Minibinder substitutions against a Bacteroidota histidine kinase

The target is a histidine kinase from Bacteroidota, possibly a single domain of it: MPLYHIGCSGYHYRHWRGRFYPEKLPMRRWFEFYAQHFRTLELNVTFYRFPQLSFLQNWYQISPADFVFAVKAPRLITHYKQFNEVGALLTDFYGTVQDGLQEKLGPVLFQLPPRTVYTPERLARILQALNPSFTNVLEFRHPSWWQEDVYAALRARGVVFCGQSHPELPNALVTTAPTLYYRFHGVPLLYHSPYDEDFLQGIKAAADAAPGTEQAFLYFNNDIDASAIHNARQMQQLVDQRSP

Starting binder: GFDLEKELEDVFEDAYEEVGNSSEETKYNVFVKAFEQGVIYPAIDDGGNEETYDKMKEVFDKVFKEFIKKR

All structures and binding outcomes here are computed predictions, not measurements.

1. On the matter of P42D, predicted binding is essentially unaffected. Pro42, in the binder's second helix, rests against target Arg49. Aspartate keeps that contact and adds a salt bridge, while elsewhere binder Asp14 loses its hydrogen bond to target Tyr80. The new charge pair brings no net benefit, and the starting design remains the parent.

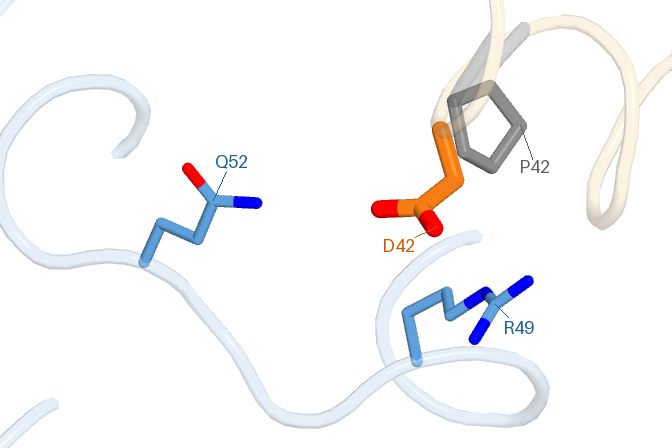
P42D beside target Arg49 and Gln52, with the old side chain in gray, the new one in orange and target residues in blue. Only one of the repeated predictions is pictured each time, with dashes for its possible hydrogen bonds; the text goes by what most predictions agree on, which may be fewer bonds.

2. Computed for T26H: much tighter binding to the target. Thr26, in the binder's second helix, only grazes target loop residues Leu189 and Leu190. Histidine lies against Leu189 and hydrogen bonds to the backbone of Leu190, so its longer reach and polar ring probably anchor this loop. Among other shifts, binder Glu18 settles against target Tyr191. This mutant becomes the parent.

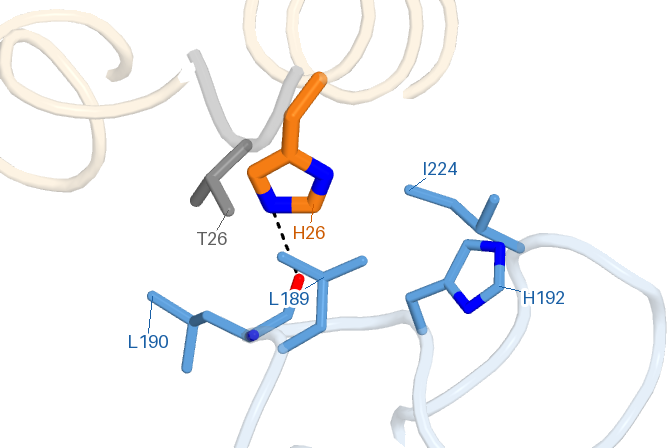
T26H with target Leu189, Leu190, His192 and Ile224.

3. K33L is evaluated for its effect on binding, and the predicted call is neutral. Binder Lys33, midway along the second helix, hydrogen bonds to target Tyr13 and Asn221 and forms a salt bridge with Asp223. Leucine trades these bonds for packing against target Tyr13, Asp223 and Ile224, which may compensate for their loss. The parent keeps lysine.

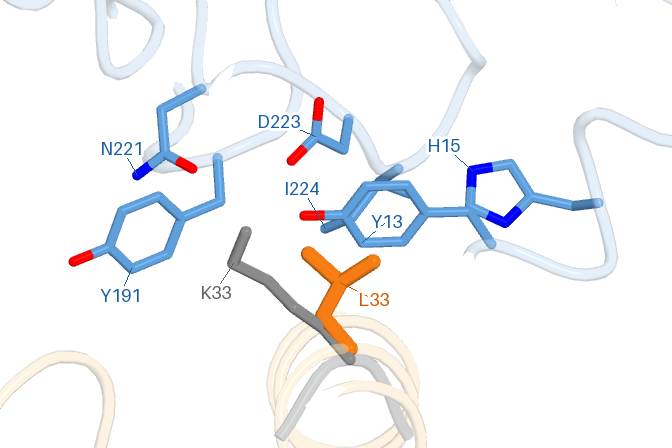
K33L among target Tyr13, Tyr191, Asn221, Asp223 and Ile224.

4. In terms of predicted binding, Y41F leaves the binder on par with the parent. Tyr41, in the binder's second helix, sits among target Tyr11, His12, Val45 and Trp59, hydrogen bonding to Tyr11 and Trp59. Phenylalanine keeps the same neighbors without those bonds, suggesting that the hydroxyl adds little overall. The substitution is not carried forward.

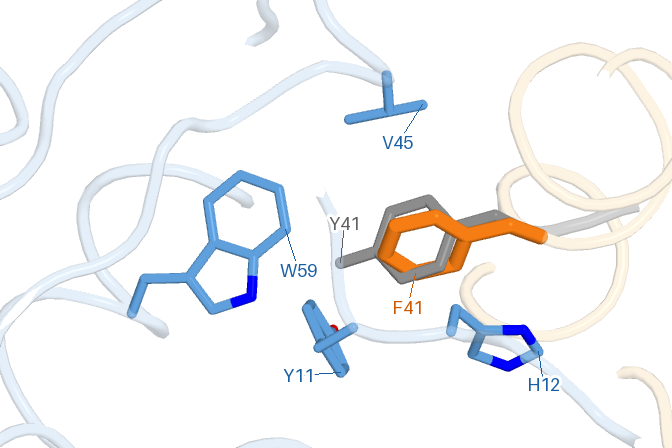
Y41F with target Tyr11, His12, Val45 and Trp59.

5. As for V39I, modelled binding is about the same. Val39, in the binder's second helix, makes only glancing contact with target Arg49, and isoleucine does likewise. An extra carbon apparently finds little to engage at this margin of the interface. Valine stays.

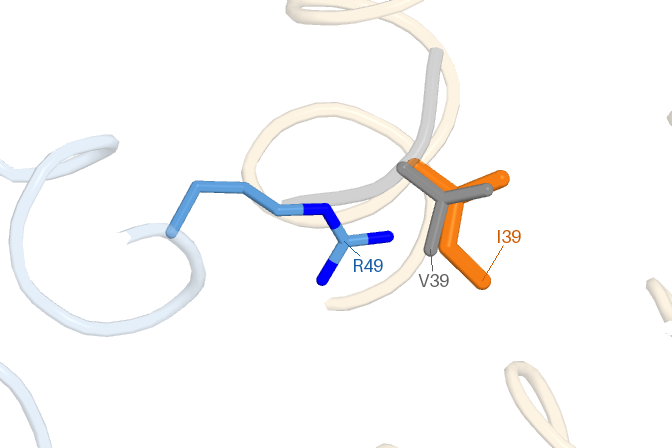
V39I near target Arg49.

6. Computed for D14E: essentially unaltered binding. Asp14, in the binder's first helix, forms a salt bridge with target Arg75 and both touches and hydrogen bonds to target Tyr80. The longer glutamate preserves the hydrogen bond but lies against Arg75 without the salt bridge, so the exact geometry seems negotiable. The parent is unchanged.

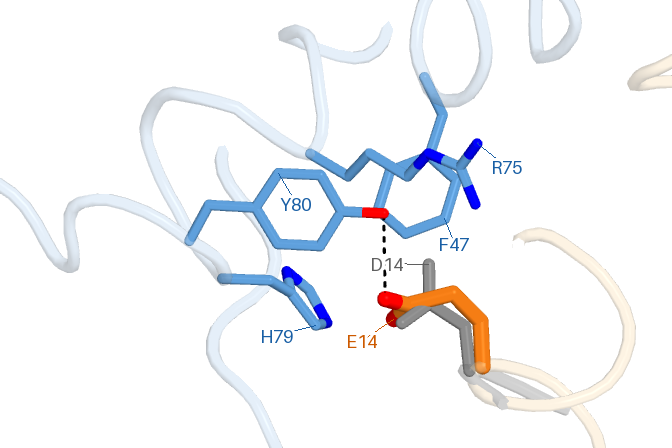
D14E with target Phe47, Arg75, His79 and Tyr80.

7. V19F is evaluated next, and the predicted call on binding is strongly unfavorable. Val19, in the binder's first helix, just brushes target Leu190. Phenylalanine makes fuller contact, but binder His26 loses its hydrogen bond to that leucine's backbone, and binder Glu18 loses its hydrogen bond and packing with target Tyr191. The bulky ring likely displaces interactions worth more than the one it adds. Valine is retained.

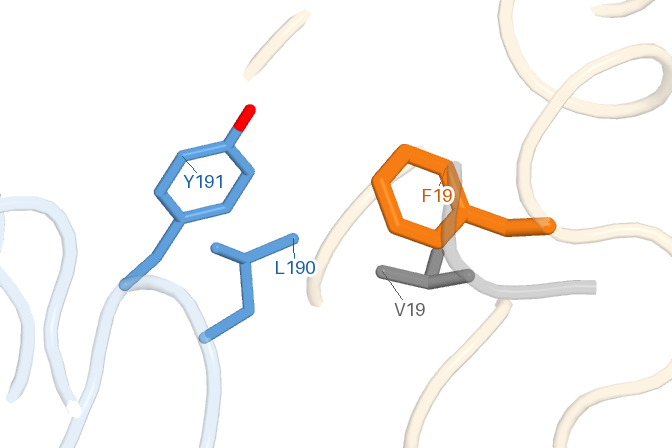
V19F beside target Leu190 and Tyr191.

8. In terms of binding the target, Y41L is predicted to make the binder superior to the parent. Leucine keeps tyrosine's packing against target Tyr11, His12 and Val45 while giving up Trp59 and the hydrogen bonds. Alongside it, binder Ile40 now meets target His12, and binder Pro42 meets target Val45. Since phenylalanine is neutral here, the gain may come from a smaller, branched shape that lets the helix seat better. This mutant becomes the parent.

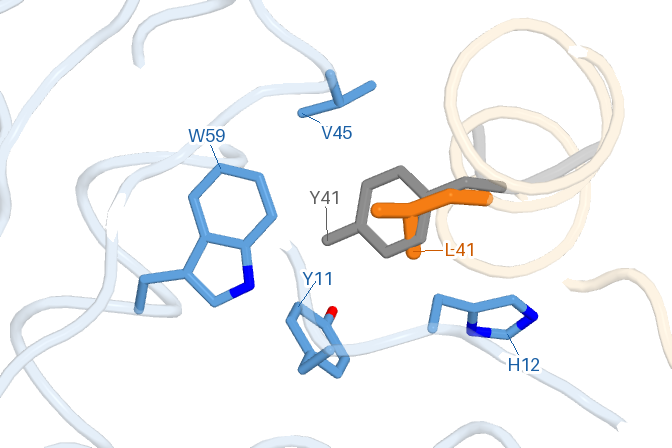
Y41L among target Tyr11, His12, Val45 and Trp59.

9. On the matter of E50W, predicted binding suffers. Glu50, in the binder's third helix, forms salt bridges with target Arg14 and Arg17 and touches Met27. Tryptophan spreads over these residues and target Trp30 but offers no charge, and binder Ile40 and Ile44 lose contact with target His12. Broader packing seems a poor exchange for an acid facing arginines. The parent keeps glutamate.

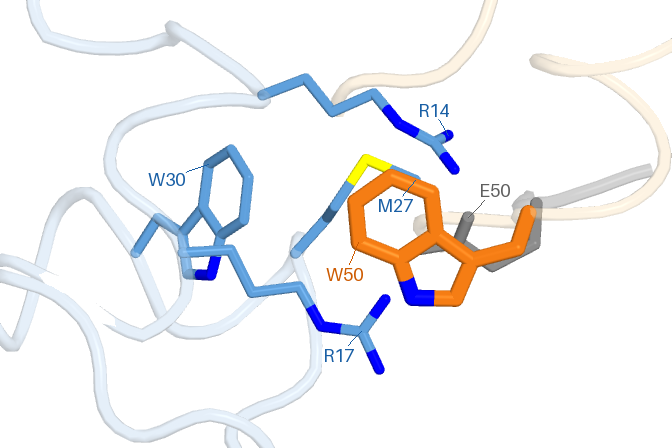
E50W with target Arg14, Arg17, Met27 and Trp30.

10. Computed for V19A: weaker binding to the target. Binder Val19 lightly touches target Leu190, whereas alanine has no lasting target contact. Binder Glu18 also slips off target Tyr191, although it gains a hydrogen bond to target Gln111. Together with the phenylalanine mutant, this suggests that an intermediate size at position 19 holds the neighboring contacts in place. The substitution is dropped.

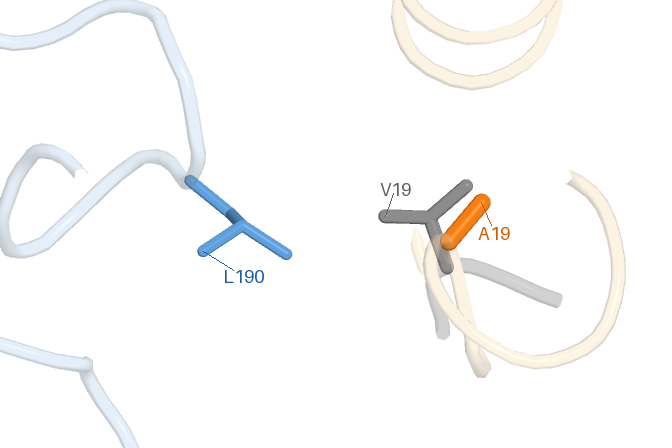
V19A near target Leu190.

11. Q37Y is assessed for its effect on binding, and the computed call is unfavorable. Gln37, in the binder's second helix, hydrogen bonds to the backbone of target His12 and nestles against Tyr13, Asn44 and Tyr48. Tyrosine additionally reaches target Gly10 and Val45 and bonds to the Tyr11 backbone instead, while binder Ile44 leaves target His12. The ring may disturb a fit that suits glutamine, though the contacts alone do not settle this. Glutamine stays.

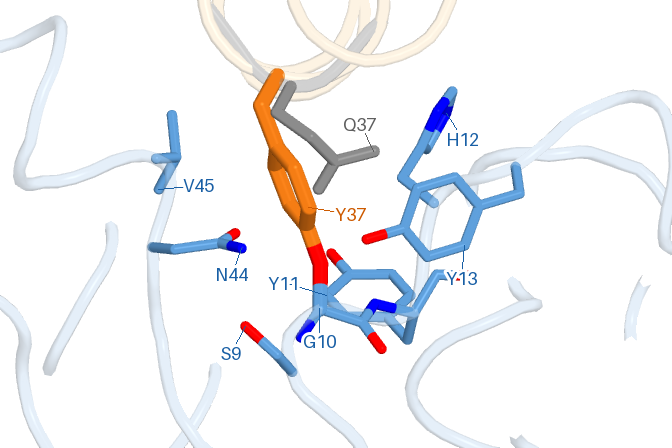
Q37Y among target Gly10, Tyr11, His12, Tyr13, Asn44 and Val45.

12. In terms of binding, E50D is expected to leave the binder level with the parent. Aspartate reproduces glutamate's salt bridges to target Arg14 and Arg17 and its contact with Met27. Set beside the tryptophan mutant, this implies that charge matters more than length at binder position 50. The parent is unchanged.

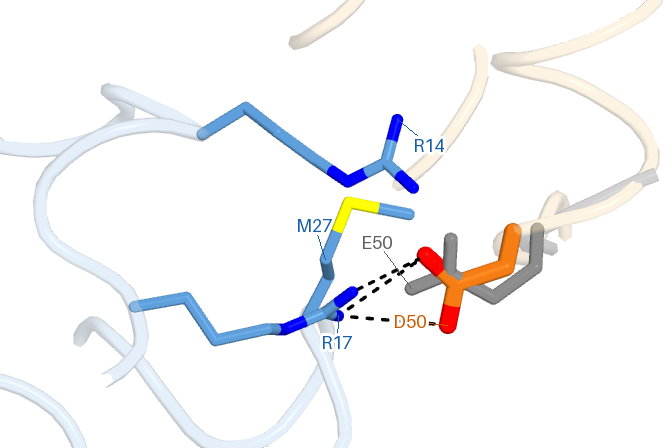
E50D with target Arg14, Arg17 and Met27.

13. On the matter of H26V, modelled binding suffers badly. Valine scarcely reaches target Leu189 and cannot supply histidine's hydrogen bond to the Leu190 backbone. Binder Lys33 also loses packing against target Asp223. Valine resembles the original threonine in shape, and both probably fall short of securing the loop. Histidine is retained.

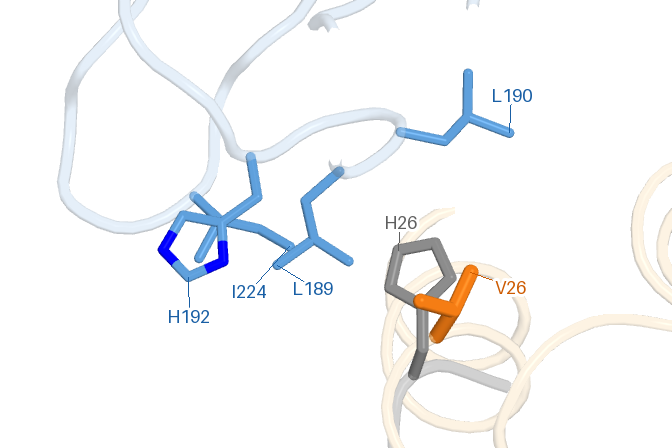
H26V beside target Leu189, Leu190, His192 and Ile224.

14. Computed for N29R: binding much like the parent's. Asn29, in the binder's second helix, leans on target Ile224. Arginine maintains that contact and adds a salt bridge to target Asp225, whose value may be offset by the cost of ordering a long side chain and shedding water. The substitution is not adopted.

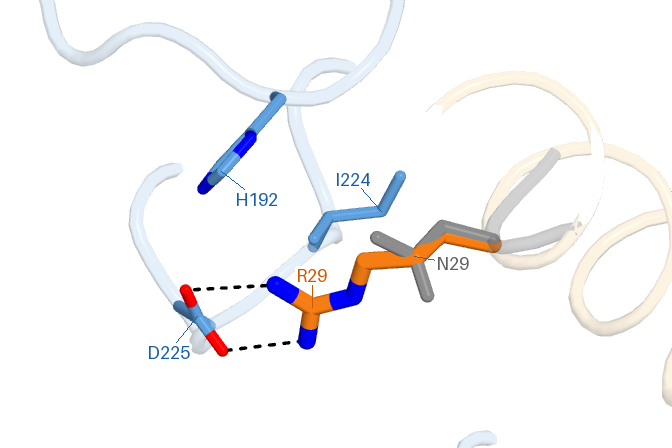
N29R with target His192, Ile224 and Asp225.

15. N29E is evaluated for its effect on binding, and the predicted call is neutral. Glutamate, like asparagine, touches target Ile224, and it adds a hydrogen bond to target His192. With neutral, positive and negative side chains faring alike, binder position 29 appears indifferent to charge. Asparagine stays.

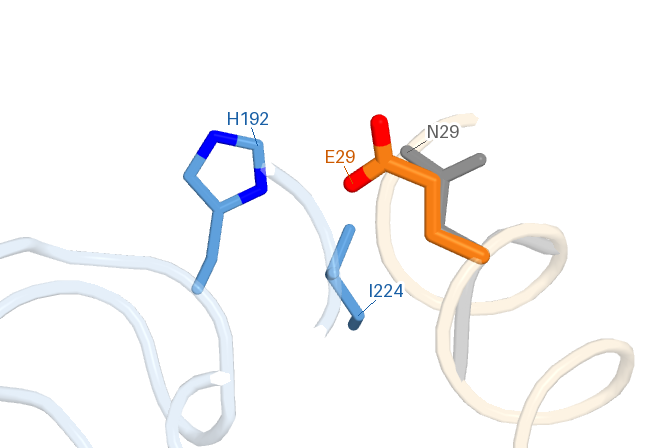
N29E near target His192 and Ile224.

16. In terms of predicted binding, P42I makes the binder inferior to the parent. Binder Pro42 sits against target Val45 and Arg49, but isoleucine only skims Arg49. Despite some new contacts elsewhere, binder Gln37 loses its bond to the target His12 backbone and binder Leu41 leaves target Tyr11. Aspartate is tolerated here in the starting design, so isoleucine's branched bulk may matter more than the absence of proline. The parent keeps proline.

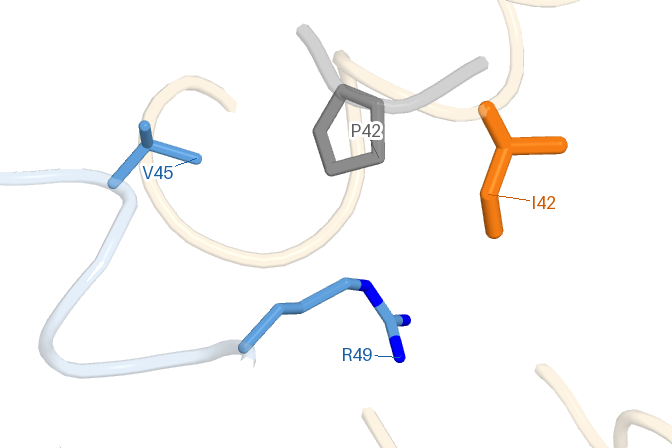
P42I with target Val45 and Arg49.

17. As for F2Y, computed binding is essentially unaffected. Phe2, in the binder's N-terminal loop, has only marginal contact with target Arg49, as does tyrosine. The added hydroxyl gains no target partner, which plausibly explains the result. Phenylalanine stays.

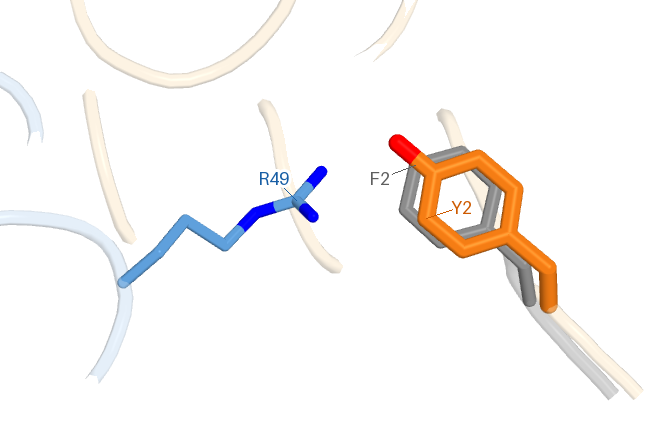
F2Y near target Arg49.

18. Computed for V39W: no appreciable change in binding. Where binder Val39 hardly reaches target Arg49, tryptophan lies against both Tyr48 and Arg49. Meanwhile binder Asp14 exchanges target Tyr80 for contact with His79 and a salt bridge with Arg115. These gains and losses may cancel, and the parent is unchanged.

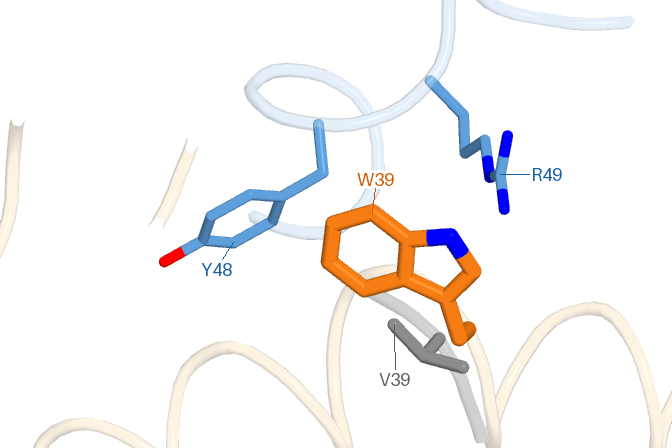
V39W beside target Tyr48 and Arg49.

The best design in the series carries T26H and Y41L. It is predicted to bind far better than the start, and its interface is modelled with confidence.

Final binder: GFDLEKELEDVFEDAYEEVGNSSEEHKYNVFVKAFEQGVILPAIDDGGNEETYDKMKEVFDKVFKEFIKKR

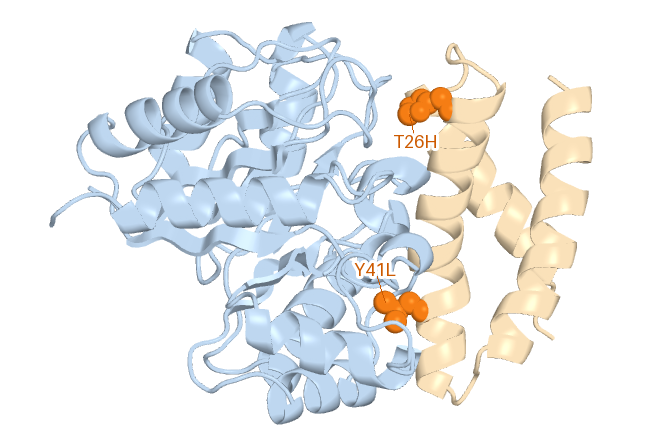
The final complex, with the target in pale blue, the binder in pale orange and the substituted His26 and Leu41 side chains as orange spheres.

Against this target, the predictions favor a binder whose second helix carries most of the interface. At binder position 26 they strongly favor histidine, which reaches target Leu189 and bonds to the Leu190 backbone. At position 41 they favor leucine over an aromatic ring, facing target Tyr11, His12 and Val45. Binder Gln37 suits the target His12 backbone, and binder Pro42 fits against target Val45 and Arg49.

On the flanking helices, the predictions favor a medium-sized side chain such as valine at binder position 19 and either acid at position 50, opposite target Arg14 and Arg17. Binder Glu7, Glu17, Glu18 and Asp54 also pair with target arginines, although no mutant tests them. Binder positions 2, 14, 29, 33 and 39 tolerate the substitutions tried.

The predictions disfavor short branched residues at binder position 26, phenylalanine or alanine at 19, tyrosine at 37, isoleucine at 42 and tryptophan at 50. Overall, they reward preserving the fit along the target loops around His12 and Leu190 more than simply adding bulk or another salt bridge.